# Side-chain swaps in a minibinder against a bacterial EthD domain-containing protein

Target, an EthD domain-containing protein: MIKMIFCLRRKPGLTREEFQRYWLEEHAPKVRAAVEKIGMVRYVQSHSHDSAMGAAAARARGTADEYDGVMEGWWESEEQARAAFVANGPDAALMLLDDERRFIDLERSTIFMTREHVIF

Starting minibinder: SEARESGERFLRKLENSPASARTKAQALVFFLYMAFGEDLDYDFNAMSDDENEDLVDELIRDLRRRLRR

Folding the sequences together gives this model.
């Protein structure tokens, strides 16, 4: 399996609450409707929240500014993802990208592909 | 083929799409890579709306050319 990680920052002018509400209530249903076309086998949204413990951990390590959330999407393989996208995906991908521009600051967000190593 | 049928559907969707020229160009670049391995590297953030509109036209012609093969 491969996993895409999308670390998101909200578009200027949105509160975190407005961003996360749109992401879960408006964007996620569009992803669900497109799931078979894009070939994704699992989709998870992790919403950042205010946490004194999280802030302390970040300060202790001097880490960069947090994201407003993280999306994780899984495919069976890069080959399966490409095959699904080529067969049925480009109009769904156009729609999803167009929707992302409404609430995500794409220039300050990042996408990368990973392979999981489960420790426990 | 599935790639030809998918590409032709995509072209029709692009024609009727209210998405910006930048969004259309980005989606076209990604499709050309995924379907045909064409590795195009544009700095969309540095491009004007007019430049993105011209790019969309060029990318559509490129896709049509590849679909005829």
């Amino acid at each position: 399996m491969i996993k895409m990680i999308f670390c998101l920052r909200r578009k200027p002018g949105l509160t975190r609450e407005e961003f996360q509400r749109y992401w879960l209530e408006e964007h996620a249903p569009k992803v669900r409707a497109a799931v078979e076309k894009i070939g994704m086998v699992r989709y998870v949204q992790s919403h950042s929240h205010d946490s004194a413990m999280g802030a302390a951990a970040a300060r202790a390590r001097g880490t960069a500014d947090e994201y407003d959330g993280v999306m994780e999407g899984w495919w069976e393989s890069e080959e399966q993802a490409r095959a699904a996208f080529v067969a049925n995906g480009p109009d769904a991908a156009l729609m999803l990208l167009d929707d992302e521009r409404r609430f995500i600051d794409l220039e300050r967000s990042t996408i990368f592909m990973t392979r999981e190593h489960v420790i426990f | 083929s599935e790639a030809r049928e998918s590409g032709e559907r995509f072209l029709r969707k692009l024609e009727n799409s209210p998405a910006s020229a930048r969004t259309k160009a980005q989606a076209l670049v990604f499709f050309l890579y995924m379907a045909f391995g064409e590795d195009l590297d544009y700095d969309f953030n540095a491009m004007s709306d007019d430049e993105n509109e011209d790019l969309v036209d060029e990318l559509i012609r490129d896709l049509r050319r590849r679909l005829r093969r």

All structures and binding outcomes here are computed predictions, and none comes from an assay.

## Phe31→Ser

Phe31→Ser is predicted to be unfavorable for binding relative to the starting design, which remains the incumbent. On the binder's second helix, Phe31 rests against the target's Phe85 and Pro90. Serine only grazes them, and the binder's Ala35 also loses contact with target Val86. A small polar side chain is probably a poor substitute for an aromatic ring on this nonpolar patch.

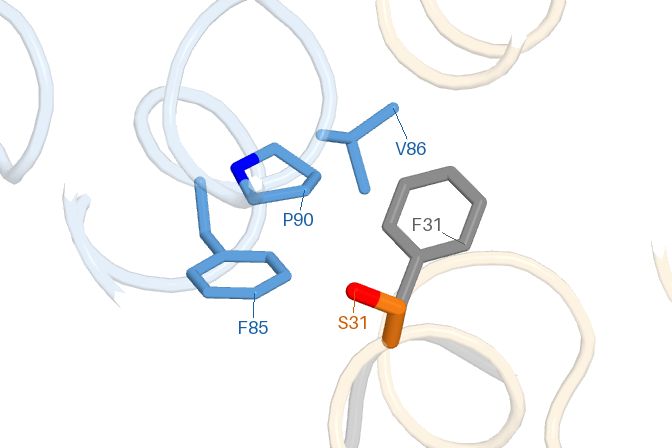
Phe31→Ser beside target Phe85, Val86 and Pro90, with the old side chain in gray, the new one in orange and target residues in blue. Each close-up shows one of several predicted models, with close polar atoms joined by dashes; the text counts only contacts that most of the models share.

## Arg22→Met

Arg22→Met improves predicted binding, and this mutant becomes the incumbent. Arg22, on the binder's second helix, holds its positive charge close to that of target Arg101. Methionine is uncharged and lies against the same arginine. The gain plausibly comes from removing the repulsion while keeping a long, flexible side chain. Met22 is carried forward.

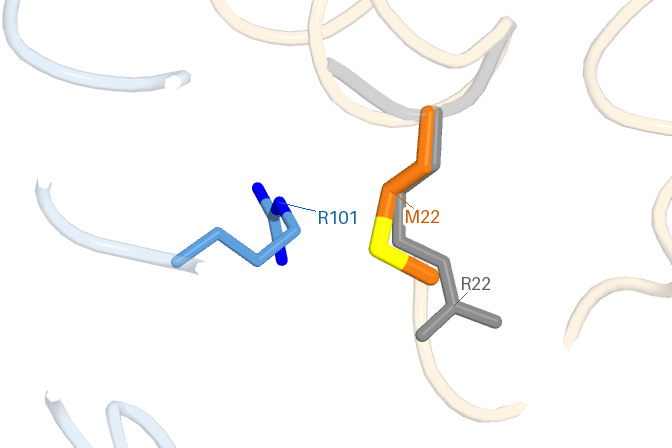
Arg22→Met with target Arg101.

## Leu14→Asp

In the Leu14→Asp mutant, the binder's modelled hold on the target is weaker than the incumbent's. Leu14, on the first helix, meets target Leu94, whereas aspartate finds no lasting partner. The binder's Phe10 also comes off Leu94, and its Ser6 loses a hydrogen bond to the backbone of target Ala87.

New contacts, including a salt bridge from binder Lys13 to target Asp91, do not make up the difference. Leu94 seems to need nonpolar cover, which a carboxylate cannot give.

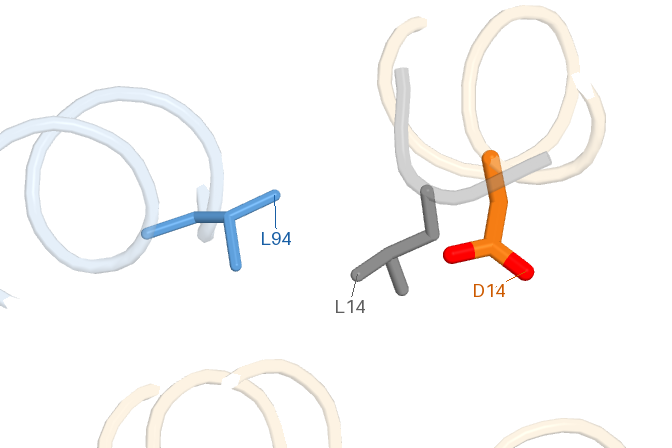
Leu14→Asp with target Leu94.

## Ser6→Asp

The Ser6→Asp mutant's predicted grip is far looser than the incumbent's. Ser6, on the binder's first helix, sits against target Ala87 and hydrogen-bonds to the backbone of Val86 and Ala87. With aspartate, the model cannot place the binder reliably, so there are no new contacts to read. One likely cause is that serine's hydroxyl can donate a hydrogen bond to backbone carbonyls, while a larger, negatively charged group would repel them.

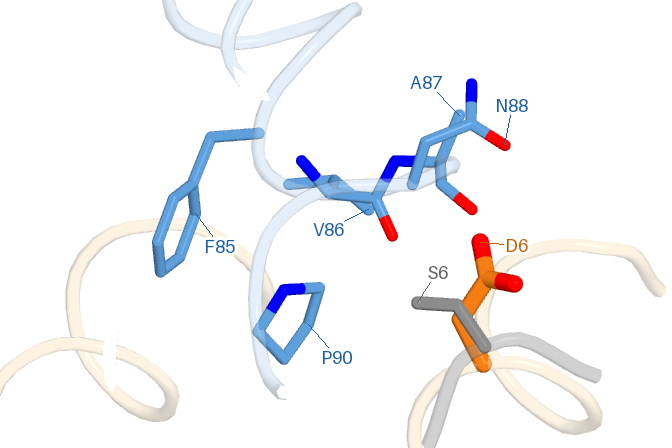
Ser6→Asp with target Phe85, Val86, Ala87, Asn88 and Pro90.

## Phe10→Lys

Phe10→Lys has an unfavorable predicted effect on binding. Phe10 reaches from the binder's first helix to target Pro90 and Leu94, and lysine leaves both for Asn88. The binder's Ser6 loses both of its hydrogen bonds to the target backbone, and its Glu2 parts from target Ala87.

Binder residues Leu14, Thr23 and Phe31 pick up contacts with target Pro90, Leu94 and Gly89, respectively. The pattern suggests that the interface resettles, less favorably, once a charged chain replaces the hydrophobic ring.

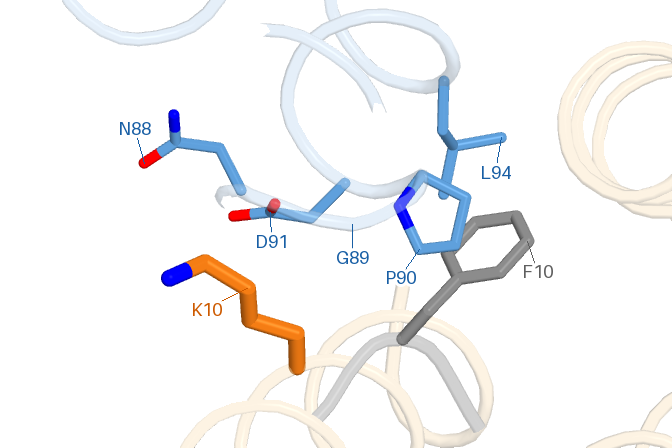
Phe10→Lys with target Asn88, Gly89, Pro90, Asp91 and Leu94.

## Thr23→Val

Relative to the incumbent, Thr23→Val reduces computed binding. Thr23, on the binder's second helix, nestles against target Leu97 and Asp98 and hydrogen-bonds to Arg101. Valine has nearly the same shape and touches all three, but has no hydroxyl to make the bond.

The binder's Gln26 loses its own hydrogen bond to Arg101, and binder Glu2 and Ser6 each lose an interaction with target Ala87. Shape alone appears insufficient beside the target's arginine.

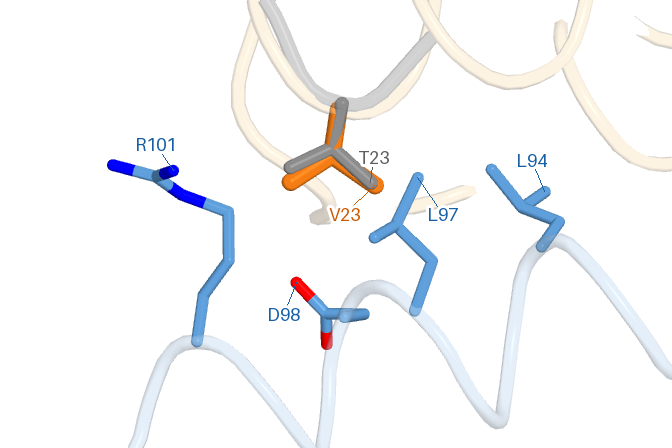
Thr23→Val with target Leu94, Leu97, Asp98 and Arg101.

## Asn16→Arg

With Asn16→Arg, the binder's predicted hold is essentially unchanged, and the incumbent stays. Neither side chain at this first-helix position makes persistent contact with the target. The added length and positive charge presumably have nothing to act on.

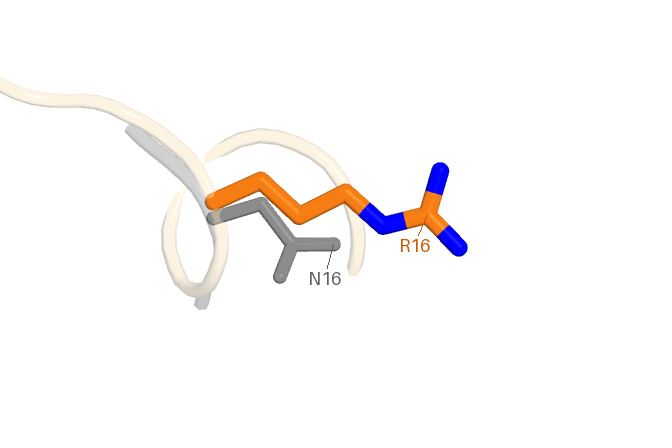
Asn16→Arg, with no target residue near enough to be drawn.

## Gln26→Phe

The Gln26→Phe mutant is expected to grip the target much more loosely than the incumbent does. Gln26, on the binder's second helix, leans on target Leu97 and hydrogen-bonds to Arg101. The mutant yields no trustworthy bound arrangement. Phenylalanine might seem a good neighbor for a leucine, but it cannot replace the amide's hydrogen bond, and its rigid ring may not fit the space.

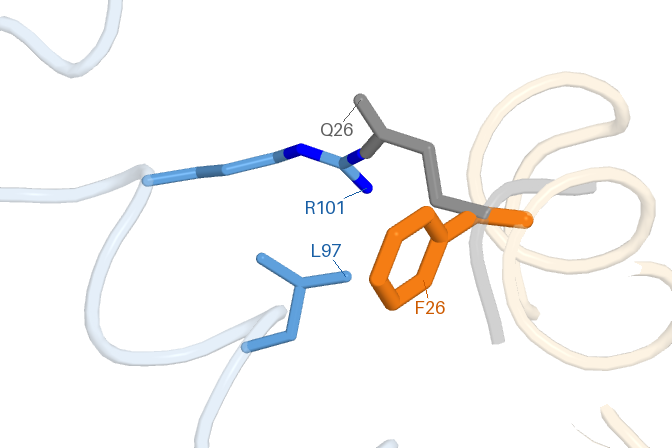
Gln26→Phe with target Leu97 and Arg101.

## Lys24→Phe

Lys24→Phe comes out as strongly unfavorable for binding in the model. Lys24, on the binder's second helix, only brushes target Leu94. Phenylalanine makes fuller contact with that leucine, while the binder's Ser6 loses its hydrogen bond to the backbone of target Ala87. These changes do not explain so large a drop, but they show that an added hydrophobic contact need not improve a design.

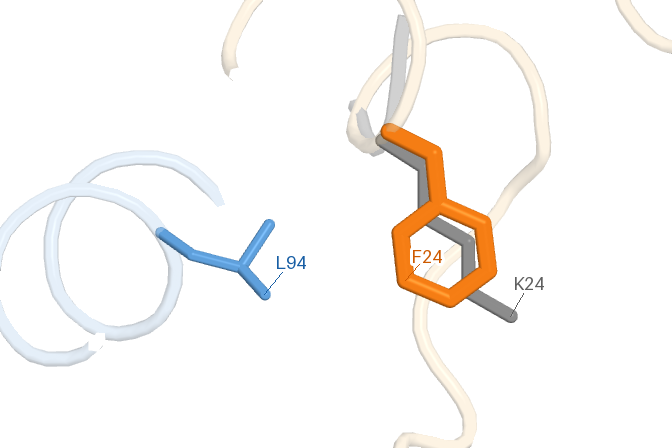
Lys24→Phe with target Leu94.

## Ala27→Trp

Ala27→Trp sharply reduces predicted binding compared with the incumbent. The methyl group of Ala27, on the binder's second helix, sits directly against target Leu94. With tryptophan there, no dependable complex emerges. The helix probably approaches the target too closely at this point to admit a large side chain, even a hydrophobic one.

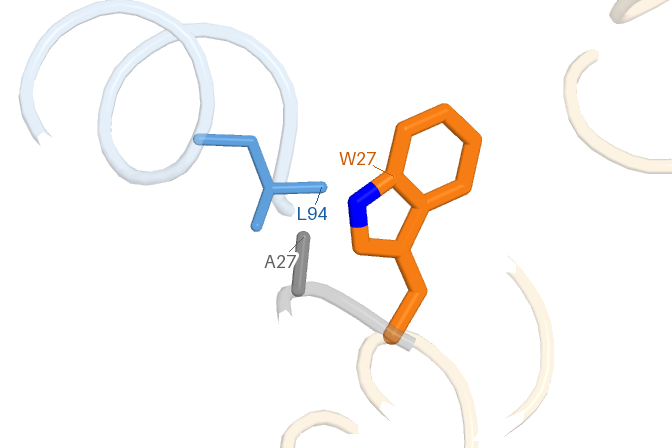
Ala27→Trp with target Leu94.

## Thr23→Trp

In the Thr23→Trp mutant, the computed hold on the target is much weaker. The binder's compact threonine fits among target Leu97, Asp98 and Arg101, whereas the tryptophan version has no well-defined placement on the target. Like valine, tryptophan lacks the hydroxyl that can bond to Arg101. Its much greater bulk may explain why it fares worse still.

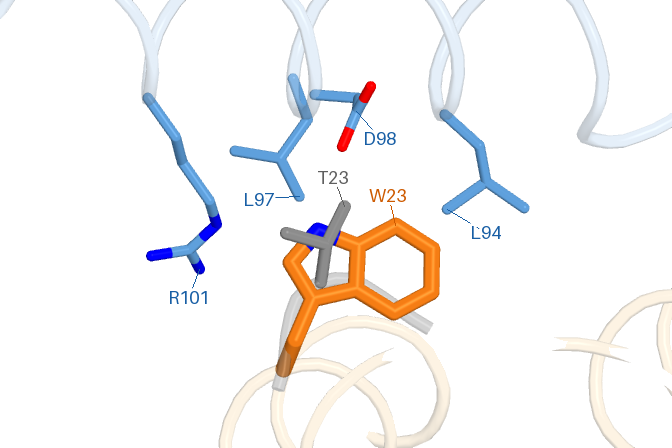
Thr23→Trp with target Leu94, Leu97, Asp98 and Arg101.

## Ala27→Arg

The Ala27→Arg mutant's modelled grip is far looser than the incumbent's. The binder gives up the small methyl group that meets target Leu94, and the prediction again settles on no reliable complex. Target Asp98 is nearby, but any attraction to it is evidently not enough. Arginine and tryptophan differ greatly in chemistry and are both large, which points to size as the shared problem.

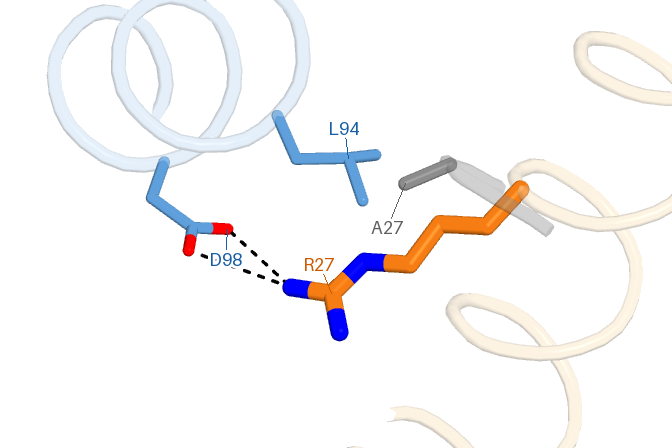
Ala27→Arg with target Leu94 and Asp98.

## Lys13→Arg

The predicted effect of Lys13→Arg on binding is neutral, so the swap is not kept. Lys13, on the binder's first helix, lies against target Asp91. Arginine keeps that contact and adds a salt bridge to it. The ion pair may be worth little here, since charged groups give up favorable interactions with water in order to pair.

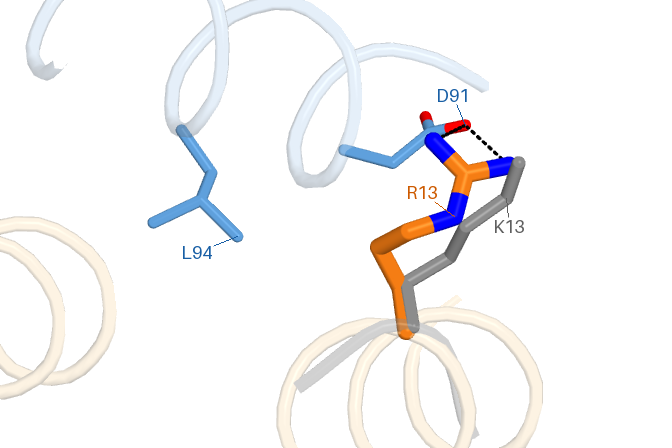
Lys13→Arg with target Asp91 and Leu94.

## Ser20→Asn

Ser20→Asn does essentially nothing to computed binding, and the incumbent stands. The residue lies in the loop between the binder's first two helices, where serine and asparagine alike only skim target Asp98 and Arg101. Exchanging one small polar group for another at the edge of the interface seems to matter little.

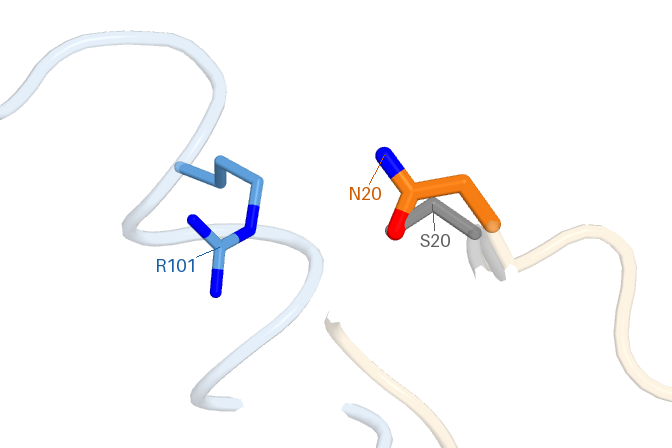
Ser20→Asn with target Arg101.

## Phe31→Met

With Phe31→Met, the binder's hold is predicted to be weaker than the incumbent's. Unlike serine, methionine preserves this position's contacts with target Phe85 and Pro90. Yet binder Ala35 again separates from target Val86, and binder Arg9 loses its hydrogen bond to the backbone of target Ala87. Taken together, the two swaps suggest that the broad, rigid ring seats the binder in a way that a flexible hydrophobic chain does not.

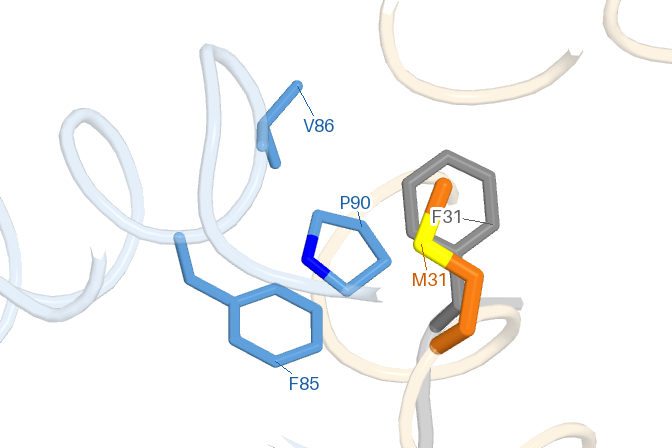
Phe31→Met with target Phe85, Val86 and Pro90.

## Lys13→Ala

The Lys13→Ala mutant's predicted grip is tighter, making it the incumbent, with Ala13 carried forward alongside Met22. Alanine still touches target Asp91, so the contacts offer no clear explanation. It favors helix formation and has no long side chain to immobilize, either of which could help the binder's first helix. Together with the neutral arginine result, this suggests that position 13 does not need a positive charge, despite facing an aspartate.

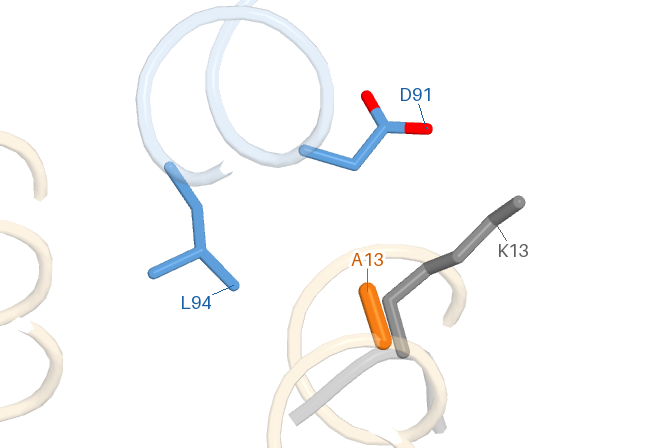
Lys13→Ala with target Asp91 and Leu94.

## Pro18→Gly

Pro18→Gly is computed to be favorable for binding, and the mutant takes over as the incumbent. Neither residue keeps up any contact with the target from this spot in the loop after the binder's first helix.

The changes appear along that helix instead. Binder Arg9 gains a salt bridge to target Asp91, though it also comes near the like charge of target Lys37. Binder Ser6 gains contact with target Pro90 and loses its hydrogen bond to the Ala87 backbone. Replacing rigid proline with flexible glycine may let the helix settle differently.

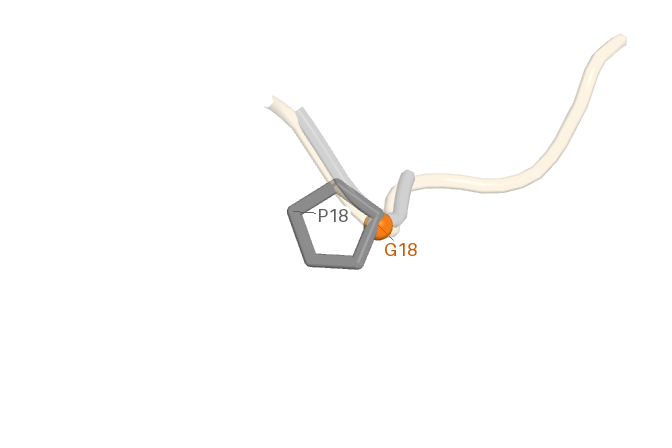
Pro18→Gly, with no target residue close enough to appear.

## The resulting design

The best design overall combines Arg22→Met, Lys13→Ala and Pro18→Gly. It is predicted to bind far better than the starting minibinder, and its interface is modelled with confidence.

Final sequence: SEARESGERFLRALENSGASAMTKAQALVFFLYMAFGEDLDYDFNAMSDDENEDLVDELIRDLRRRLRR

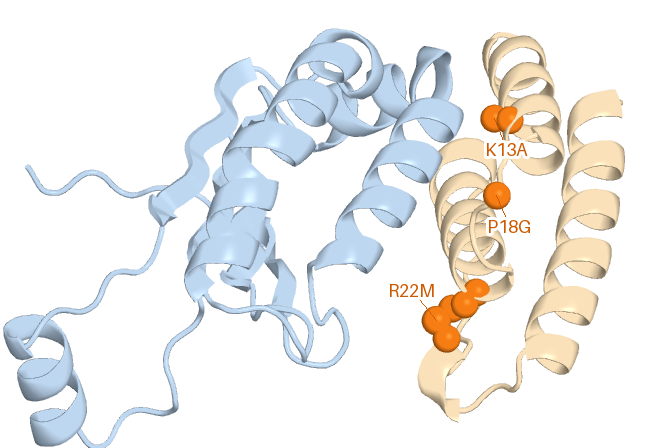
The whole final complex, with the target in pale blue, the binder in pale orange and the side chains that differ from the start as orange spheres.

## What this target wants from a binder

The predictions favor hydrophobic cover over the target's Phe85, Pro90 and Leu94. On the binder, that means phenylalanine at 10 and 31, leucine at 14 and a small alanine at 27. Binder Phe30, Met34 and Ala35 extend the interface across target Arg82, Phe85 and Val86, although no swap tests them.

Around this patch, the predictions favor well-placed hydrogen bonds. Binder Ser6 and Arg9 bond to the target backbone at Val86 and Ala87, and Arg9 also pairs with target Asp91. Binder Thr23 and Gln26 both bond to target Arg101. Nearby, uncharged methionine is preferred to arginine at binder position 22. Met22 has no steady target contact in the final model, so its value probably lies in the charge it removes.

Alanine is favored at binder position 13 and glycine at 18, while the swaps tried at 16 and 20 make little difference. The models argue against charged residues at 6, 10 and 14, bulky replacements at 23, 26 and 27, phenylalanine at 24, and giving up the hydroxyl at 23 or the ring at 31. An extra salt bridge or hydrophobic contact does not by itself promise better predicted binding.